Scientist: The target is a bacterial 4-fold beta flower domain-containing protein.

Target sequence: MSDWIFGKNGQATMILNDDCIRNNRGQVIAWLNGDNVHSLRGQHVGWFEAGVLYDNRNQALGFLRNSTGYLPSRPGIGGTPGTPGFAGRPGRPGLAGAPGKPGRGGWSQNDLATYFNA

Starting minibinder: MEEIIKEAVKLAKELGLSDPINIAQWVLQLLDSENGDFLSEEFLKEIEDLVKQFFKDRGLDYSDMNKYSKEVDKYINEVFGPRLVEYLKEYL

The two are predicted to dock like this:
């Protein structure tokens, strides 16, 4: 099961697909483990709760169309692209421990489209 | 290029991956995400064509990608994965 994730500008640039996040080329760029989000390298990089993706400072990074989680504002959303061909699934590495969750605030200073690019 | 691939394979193994296809996919997707244009447009088109073939061979509509994502991944790993392993064989 997959669904588009929208950034603060209302553009869909990432795909939630089961236990992973894929970019708009269908490639896996992050892992989900419970509420925790990890990079491909297994490092903790944020949280995902109630349809909202938060960065490593717990600031809002992206959201699903039907999300109910906290957002500082809810932008208008554009159309979705066609779903890309999925490129195959890589192995999931060992995942590092998650830090304590900071308090929520505003929108992340990072862009959804580039946040997971190392 | 050769050192980047070698280091990524080493890291994949240190992080607990052991299956050659899983490692090859991990390395290629990591390097593509971190280096931008690591995968050529021809390479990406080949993957897309295989995905289209998956749907065509089964009489399924490509618009149902979300429904069949697990089957598509398995197909790509099985059909294309050995080629990835061969490409990286000196490092695996």

All structures and binding outcomes here are computed predictions, with no experiment behind them.

With the starting design as the reference, would the Q29H/N77D variant outcompete it for the target?

Colleague: No, it is predicted to lose by a wide margin. The binder's Q29, in helix 2, hydrogen-bonds to the backbone of target V28 and G88, while its N77, in helix 4, bonds to the backbone of target R89. The variant has no reliable placement on the target. Both amides may matter, but the two mutations can't be judged separately here.

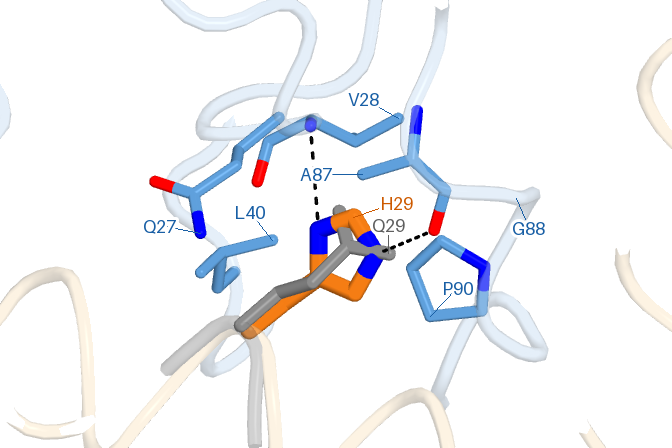
Q29H near target Q27, V28, G88 and P90, with the old side chain gray, the new one orange and target residues blue. Here and below, any dashes link polar atoms that lie close in one sampled model; some don't hold up in repeat predictions, and the text doesn't count them.

Scientist: How would Q29N change the interaction with the target?

Colleague: It is predicted to strengthen it, so this variant becomes the reference. Asparagine still touches target Q27 and bonds to the V28 backbone, but gives up G88 and P90. Elsewhere, binder M65 reaches target G85, and binder G36 loses its bond to target R25. The shorter amide may fit more easily, though the contacts don't clearly explain the gain.

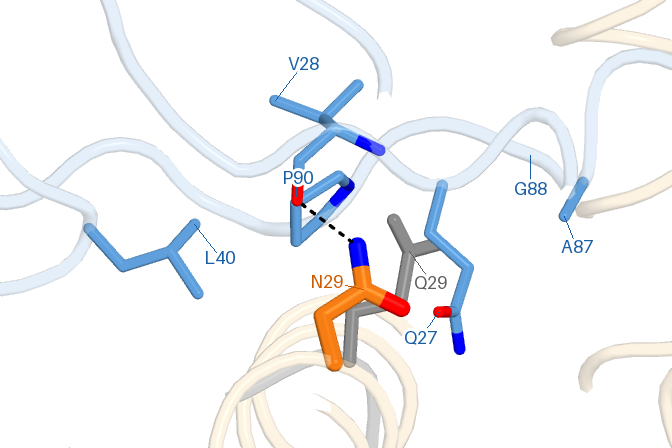
Q29N beside target Q27, V28, G88 and P90.

Scientist: With W26Y, does the binder become less sticky toward the target?

Colleague: Yes, far less in the prediction, with no dependable bound arrangement. W26, in helix 2, lies against target L40, R41 and P90 and hydrogen-bonds to the L40 backbone. Tyrosine is aromatic too, but probably can't reproduce both the indole's broad face and the position of its NH donor.

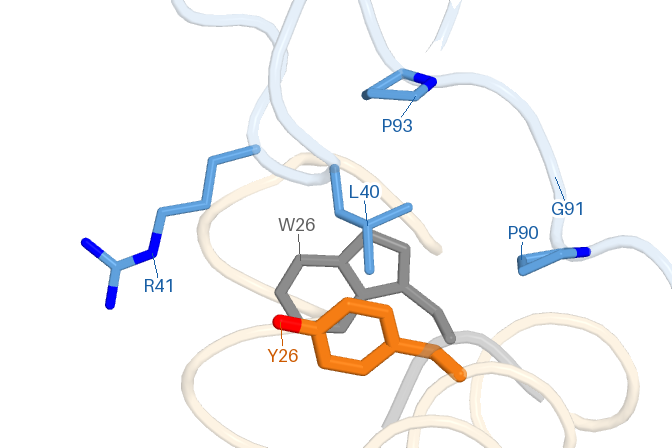
W26Y among target L40, R41 and P90.

Scientist: Would Y62V beat the reference?

Colleague: No, it is expected to fall far behind. From a binder loop, Y62 hydrogen-bonds to the backbone of target G85. Valine lacks both the hydroxyl and the long ring, and the variant finds no convincing position on the target. Either loss could matter.

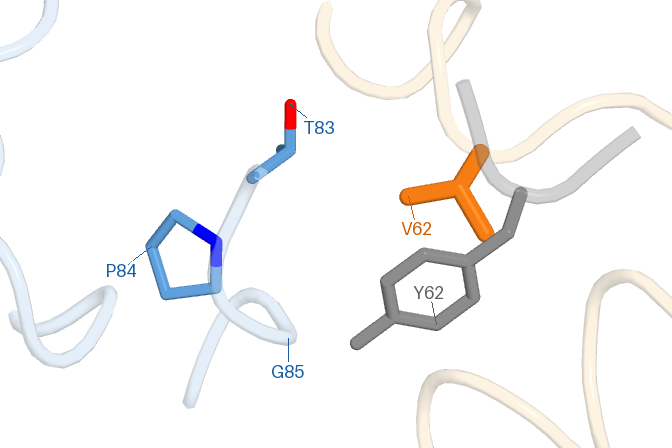
Y62V, laid onto the earlier design's pose, near target T83, P84 and G85.

Scientist: What would N29H do to the interaction?

Colleague: It would weaken it greatly, according to the model. Histidine touches target Q27, V28 and P90, but loses asparagine's hydrogen bond to the V28 backbone. That suggests a well-placed amide matters more here than covering extra surface with a ring.

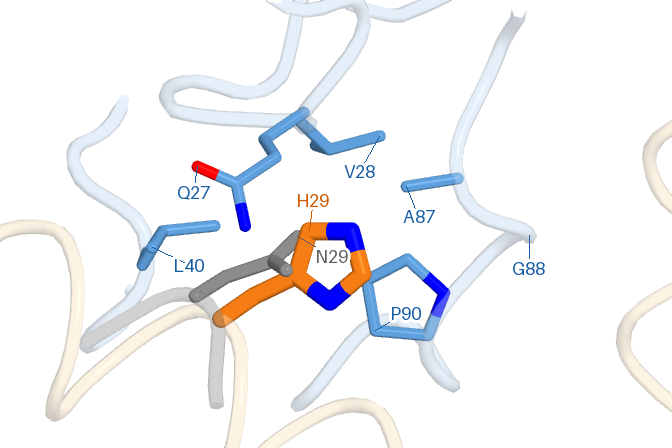
N29H beside target Q27, V28 and P90.

Scientist: Does S63M make the binder less sticky?

Colleague: Yes, much less, as computed. The binder's loop residue S63 only grazes target M1, and methionine makes no lasting contact with the target. The contacts don't explain so large a drop.

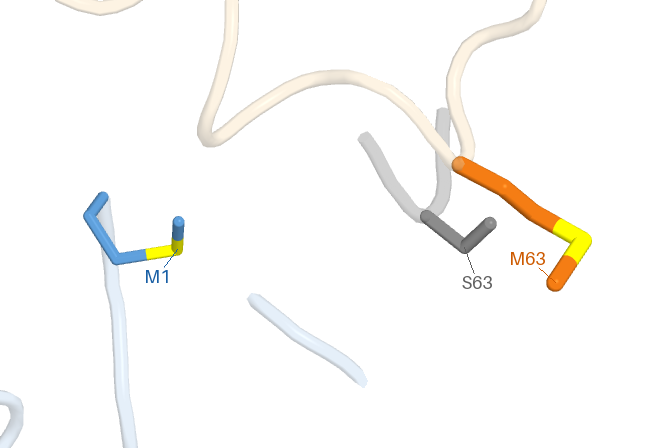
S63M near target M1.

Scientist: Would the N66M variant outcompete the reference?

Colleague: Yes, it is predicted to, and it becomes the new reference. N66, in helix 4, touches only target S2. Methionine reaches S2, D3, W4, I15, T83 and F86. Its flexible, nonpolar chain probably suits the hydrophobic patch formed by the target's W4, I15 and F86, which asparagine leaves unused.

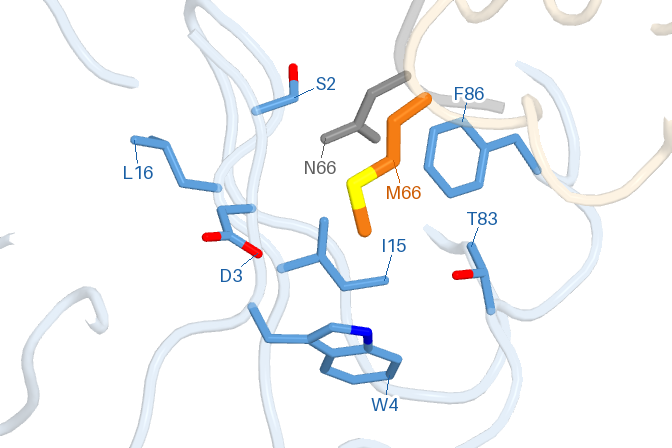
N66M among target S2, D3, W4, I15, T83 and F86.

Scientist: How would L15D affect the interaction?

Colleague: The prediction is a severe weakening. L15, in the binder's helix 1, rests against target R41 and P93, and its backbone bonds to that of G94. Aspartate keeps the P93 contact and backbone bond, but loses R41 and forms no salt bridge with it. Leucine's nonpolar bulk seems more useful than an opposite charge beside this arginine.

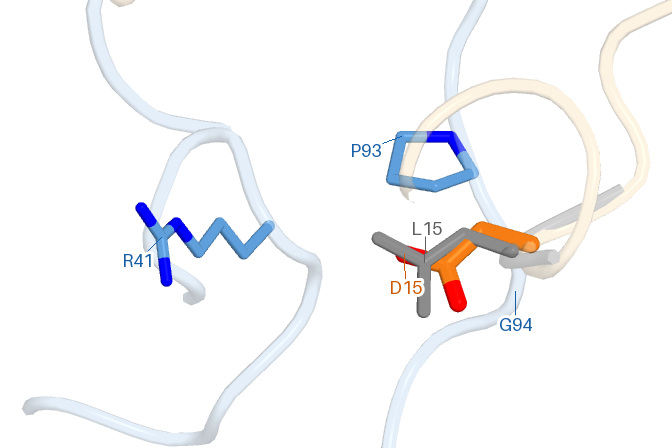
L15D beside target R41, P93 and G94.

Scientist: Is the binder less sticky with N22D/Q25L?

Colleague: No, it is predicted to be stickier, and both helix 2 mutations enter the reference. Binder D22 keeps asparagine's contact and backbone bond with target G91. Binder Q25 bonds to the target's A87 backbone and touches G88, R89 and P90, whereas leucine keeps only P90. Meanwhile, target Q27 gains a hydrogen bond from binder N29 and contacts with binder D32 and L44. Leucine against proline is a reasonable nonpolar pairing, but neither mutation can take the credit alone.

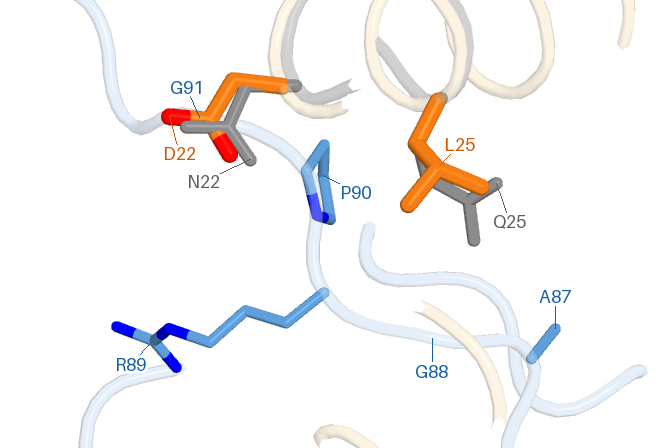
N22D and Q25L along target A87, G88, R89, P90 and G91.

Scientist: Would L25E win against the reference?

Colleague: No, it is predicted to lose badly. Glutamate replaces the leucine resting on target P90, and the complex can no longer be modelled with confidence. Since neutral glutamine and leucine both work at this position, the likely problem is burying a negative charge.

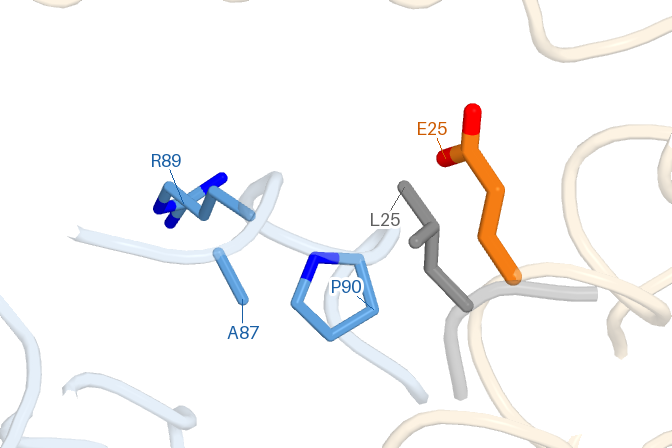
L25E near target A87, R89 and P90.

Scientist: How would N29Q/M66F change the interaction?

Colleague: It is expected to weaken it. Binder Q29 still touches target Q27 and bonds to the V28 backbone, but lacks asparagine's hydrogen bond to Q27. Binder F66 touches the same target residues as methionine. The lost bond fits the earlier preference for asparagine, though a rigid ring at 66 could also contribute.

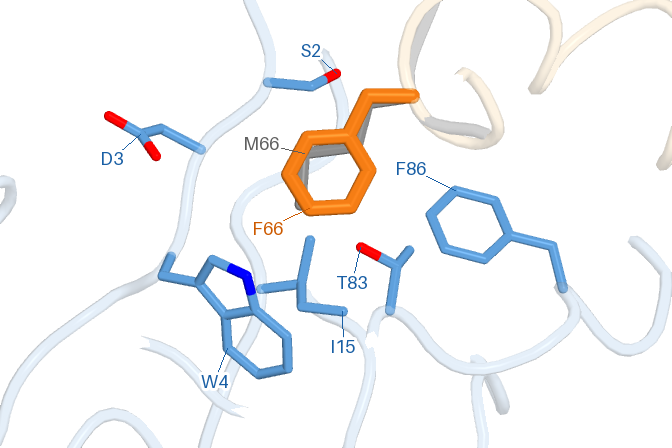
M66F among target S2, D3, W4, I15, T83 and F86.

Scientist: With D32E, does the binder become less sticky?

Colleague: No, it is predicted to be about equally sticky, so the reference keeps D32. This helix 2 aspartate hydrogen-bonds to target Q27. The longer glutamate still touches Q27 but exchanges that bond for a salt bridge with target R25, apparently an even trade.

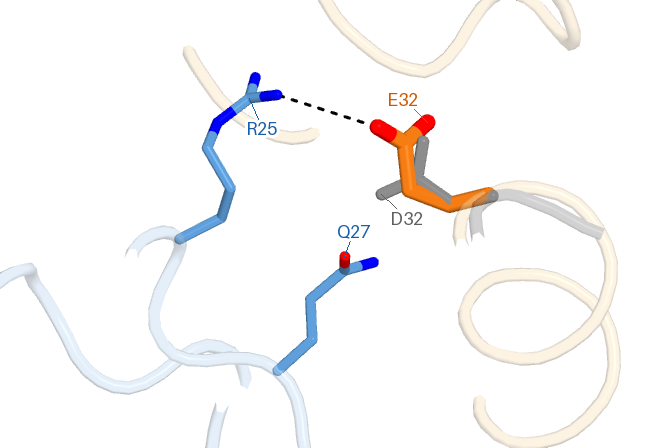
D32E beside target R25 and Q27.

Scientist: Would the E48V/I76K variant outcompete the reference?

Colleague: No, the model puts it far behind, without a trustworthy bound position. Binder E48, in helix 3, bonds to the backbone of target G85, and binder I76, in helix 4, sits against target G88. Valine can't make that side-chain bond, and lysine brings positive charge near target R22 and R89. Either could be responsible.

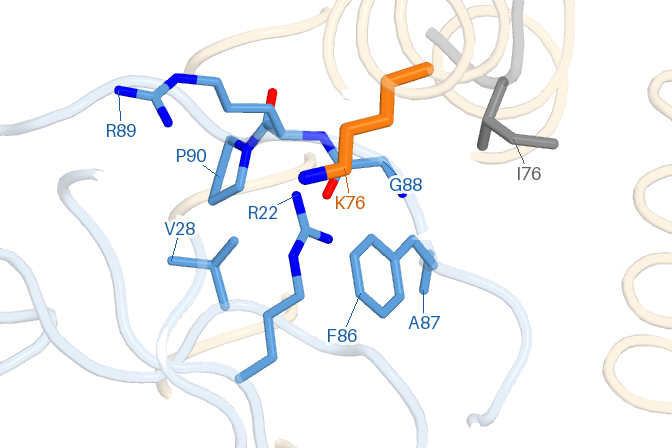
I76K, laid onto the earlier design's pose, near target R22, G88 and R89.

Scientist: What would S33A/V51L do to the interaction?

Colleague: It likely wouldn't change the predicted binding, and neither mutation is kept. In helix 2, binder S33 brushes target L40 and N117, and alanine brushes only N117. In helix 3, leucine meets target G85 just as valine does. Binder L44 loses target R25 and Q27, and binder Y62 loses its G85 bond. So tyrosine's value may lie in more than that bond.

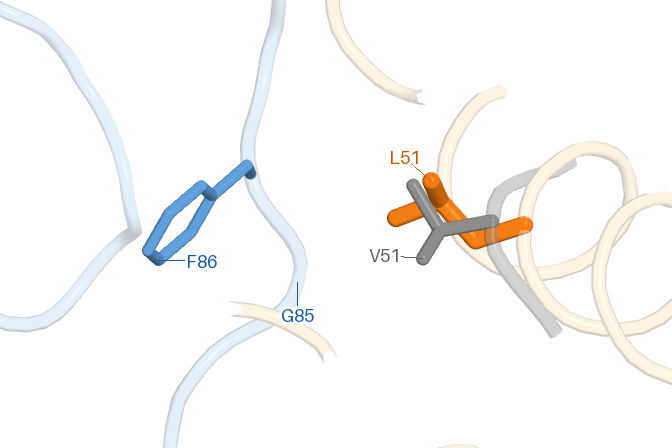
V51L beside target G85 and F86.

Scientist: Does S33N/V51N leave the binder less sticky?

Colleague: Yes, far less, in the prediction. Binder N33 only skims target I29, F116, N117 and A118, while binder N51 loses steady contact with the target. Binder L25 gains target G88, but binder D22 loses its backbone bond to target G91, and binder N29 lets go of target Q27. Position 51 may need a nonpolar side chain, although N33 could share the blame.

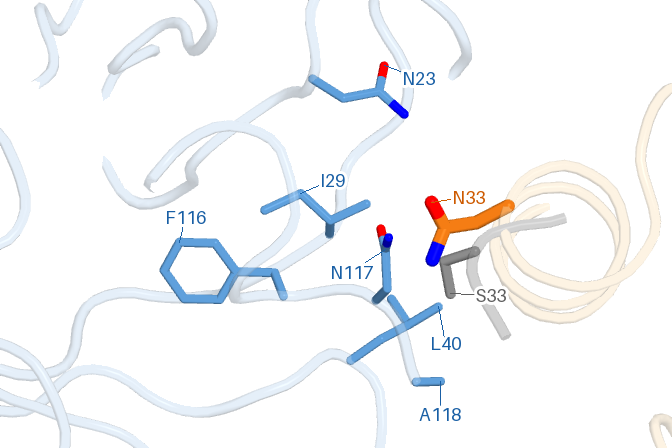
S33N near target I29, F116, N117 and A118.

Scientist: Would M66N beat the reference?

Colleague: No, it is predicted to lose. Asparagine hydrogen-bonds to the side chain and backbone of target S2, but abandons D3, W4, I15, T83 and F86. Binder D73 gains a bond to target G88, while binder W26 loses target P90 and binder D32 loses its packing against target Q27. The new hydrogen bonds apparently can't make up for uncovering the hydrophobic patch.

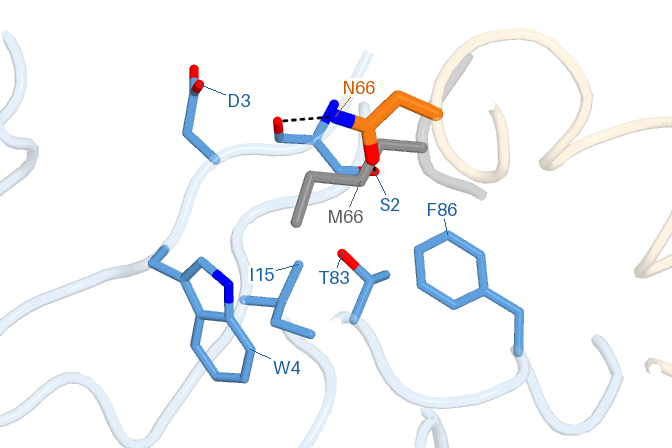
M66N among target S2, W4, I15 and F86.

Scientist: How would L17E/S69T change the interaction?

Colleague: It would weaken it sharply, by the computed result. The binder's loop residue L17 lies along target G91, R92 and P93. Glutamate keeps G91 and bonds to the R92 backbone, but loses P93. In helix 4, threonine keeps serine's bond to target N17 and contact with F86, and fits closer against N17, while binder M66 loses F86. Charge at 17 or crowding at 69 could be the cause.

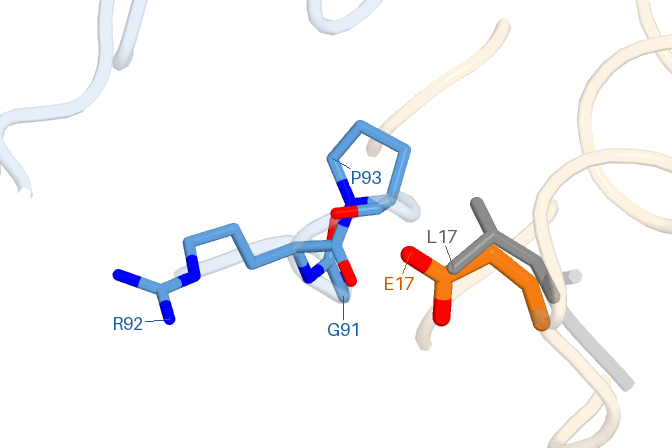
L17E beside target G91, R92 and P93.

Scientist: With E34G, does the binder become less sticky?

Colleague: No, the two are expected to be about equally sticky, and E34 stays. Glycine gives up this helix 2 residue's salt bridge with target R41 and merely grazes A118, while binder L17 loses target P93. The bridge seems to add little, perhaps because water competes for both charges.

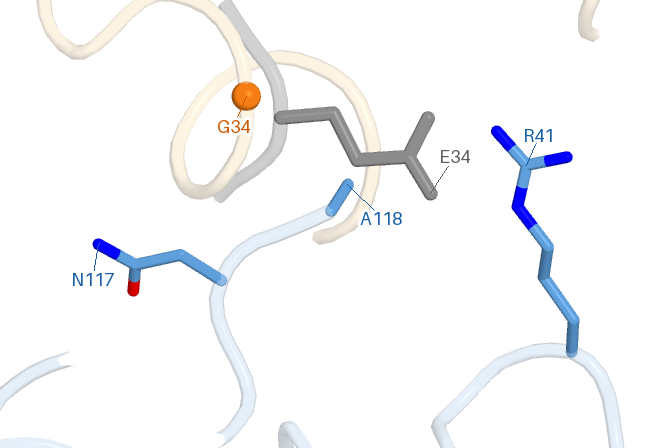
E34G near target R41, N117 and A118.

Scientist: Would the M65I variant outcompete the reference?

Colleague: Plausibly not; the predictions look evenly matched, so M65 stays. Both side chains reach from helix 4 to target T83, G85 and F86. Binder L17 loses target P93 and binder M66 loses target F86, with little apparent cost. Either nonpolar shape seems adequate at 65.

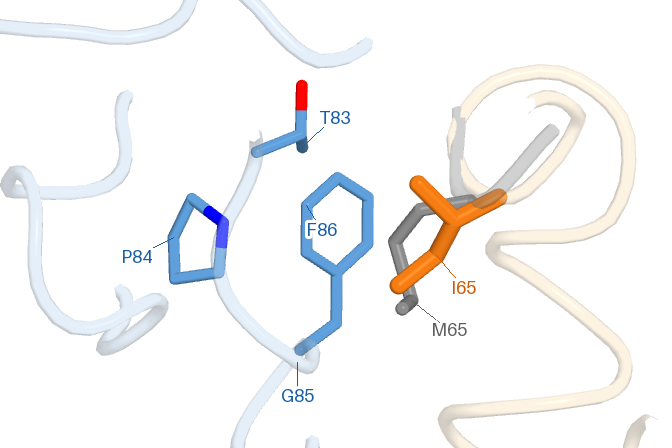
M65I against target T83, G85 and F86.

Scientist: Which design is best overall?

Colleague: The one carrying N22D/Q25L/Q29N/N66M. It is predicted to bind far better than the start, and its interface is modelled with confidence.

Final sequence: MEEIIKEAVKLAKELGLSDPIDIALWVLNLLDSENGDFLSEEFLKEIEDLVKQFFKDRGLDYSDMMKYSKEVDKYINEVFGPRLVEYLKEYL

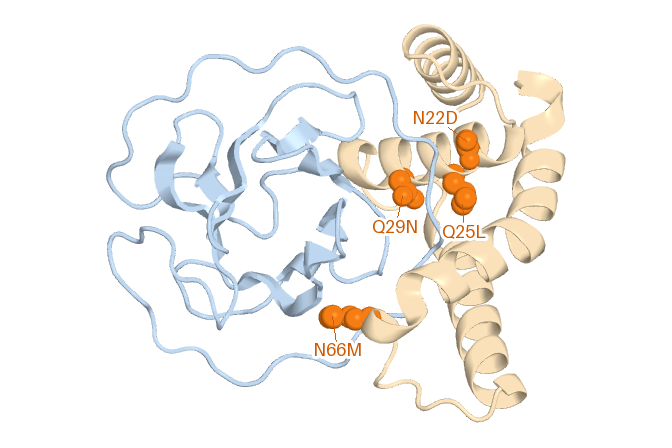
The final complex, with the target pale blue, the binder pale orange and the side chains that differ from the start as orange spheres.

Scientist: What does this target want from a binder?

Colleague: The predictions favor a binder that follows the target's glycine- and proline-rich loop from T83 to G94, combining nonpolar cover with hydrogen bonds to its backbone. On the binder, they favor leucine at 15 against target R41 and P93, tryptophan at 26 against L40, R41 and P90, and tyrosine at 62 by G85. They also favor a short amide at 29 for target Q27 and V28, and methionine at 66 for the patch around target W4, I15 and F86.

Binder D22 and L25 are favored as a pair. The support for keeping its L17, E48, S69, I76, N77 and a nonpolar residue at 51 is less certain, since those change only alongside other mutations. There is more freedom at binder 32, where either acid serves, at 34, where the salt bridge looks optional, and at 65, which accepts isoleucine.

The predictions argue against acids at binder 15 or 25, tyrosine at 26, histidine at 29, valine at 62 and methionine at 63. Although the target offers several arginines, covering its nonpolar surfaces and reaching its backbone appear to count for more than adding negative charge.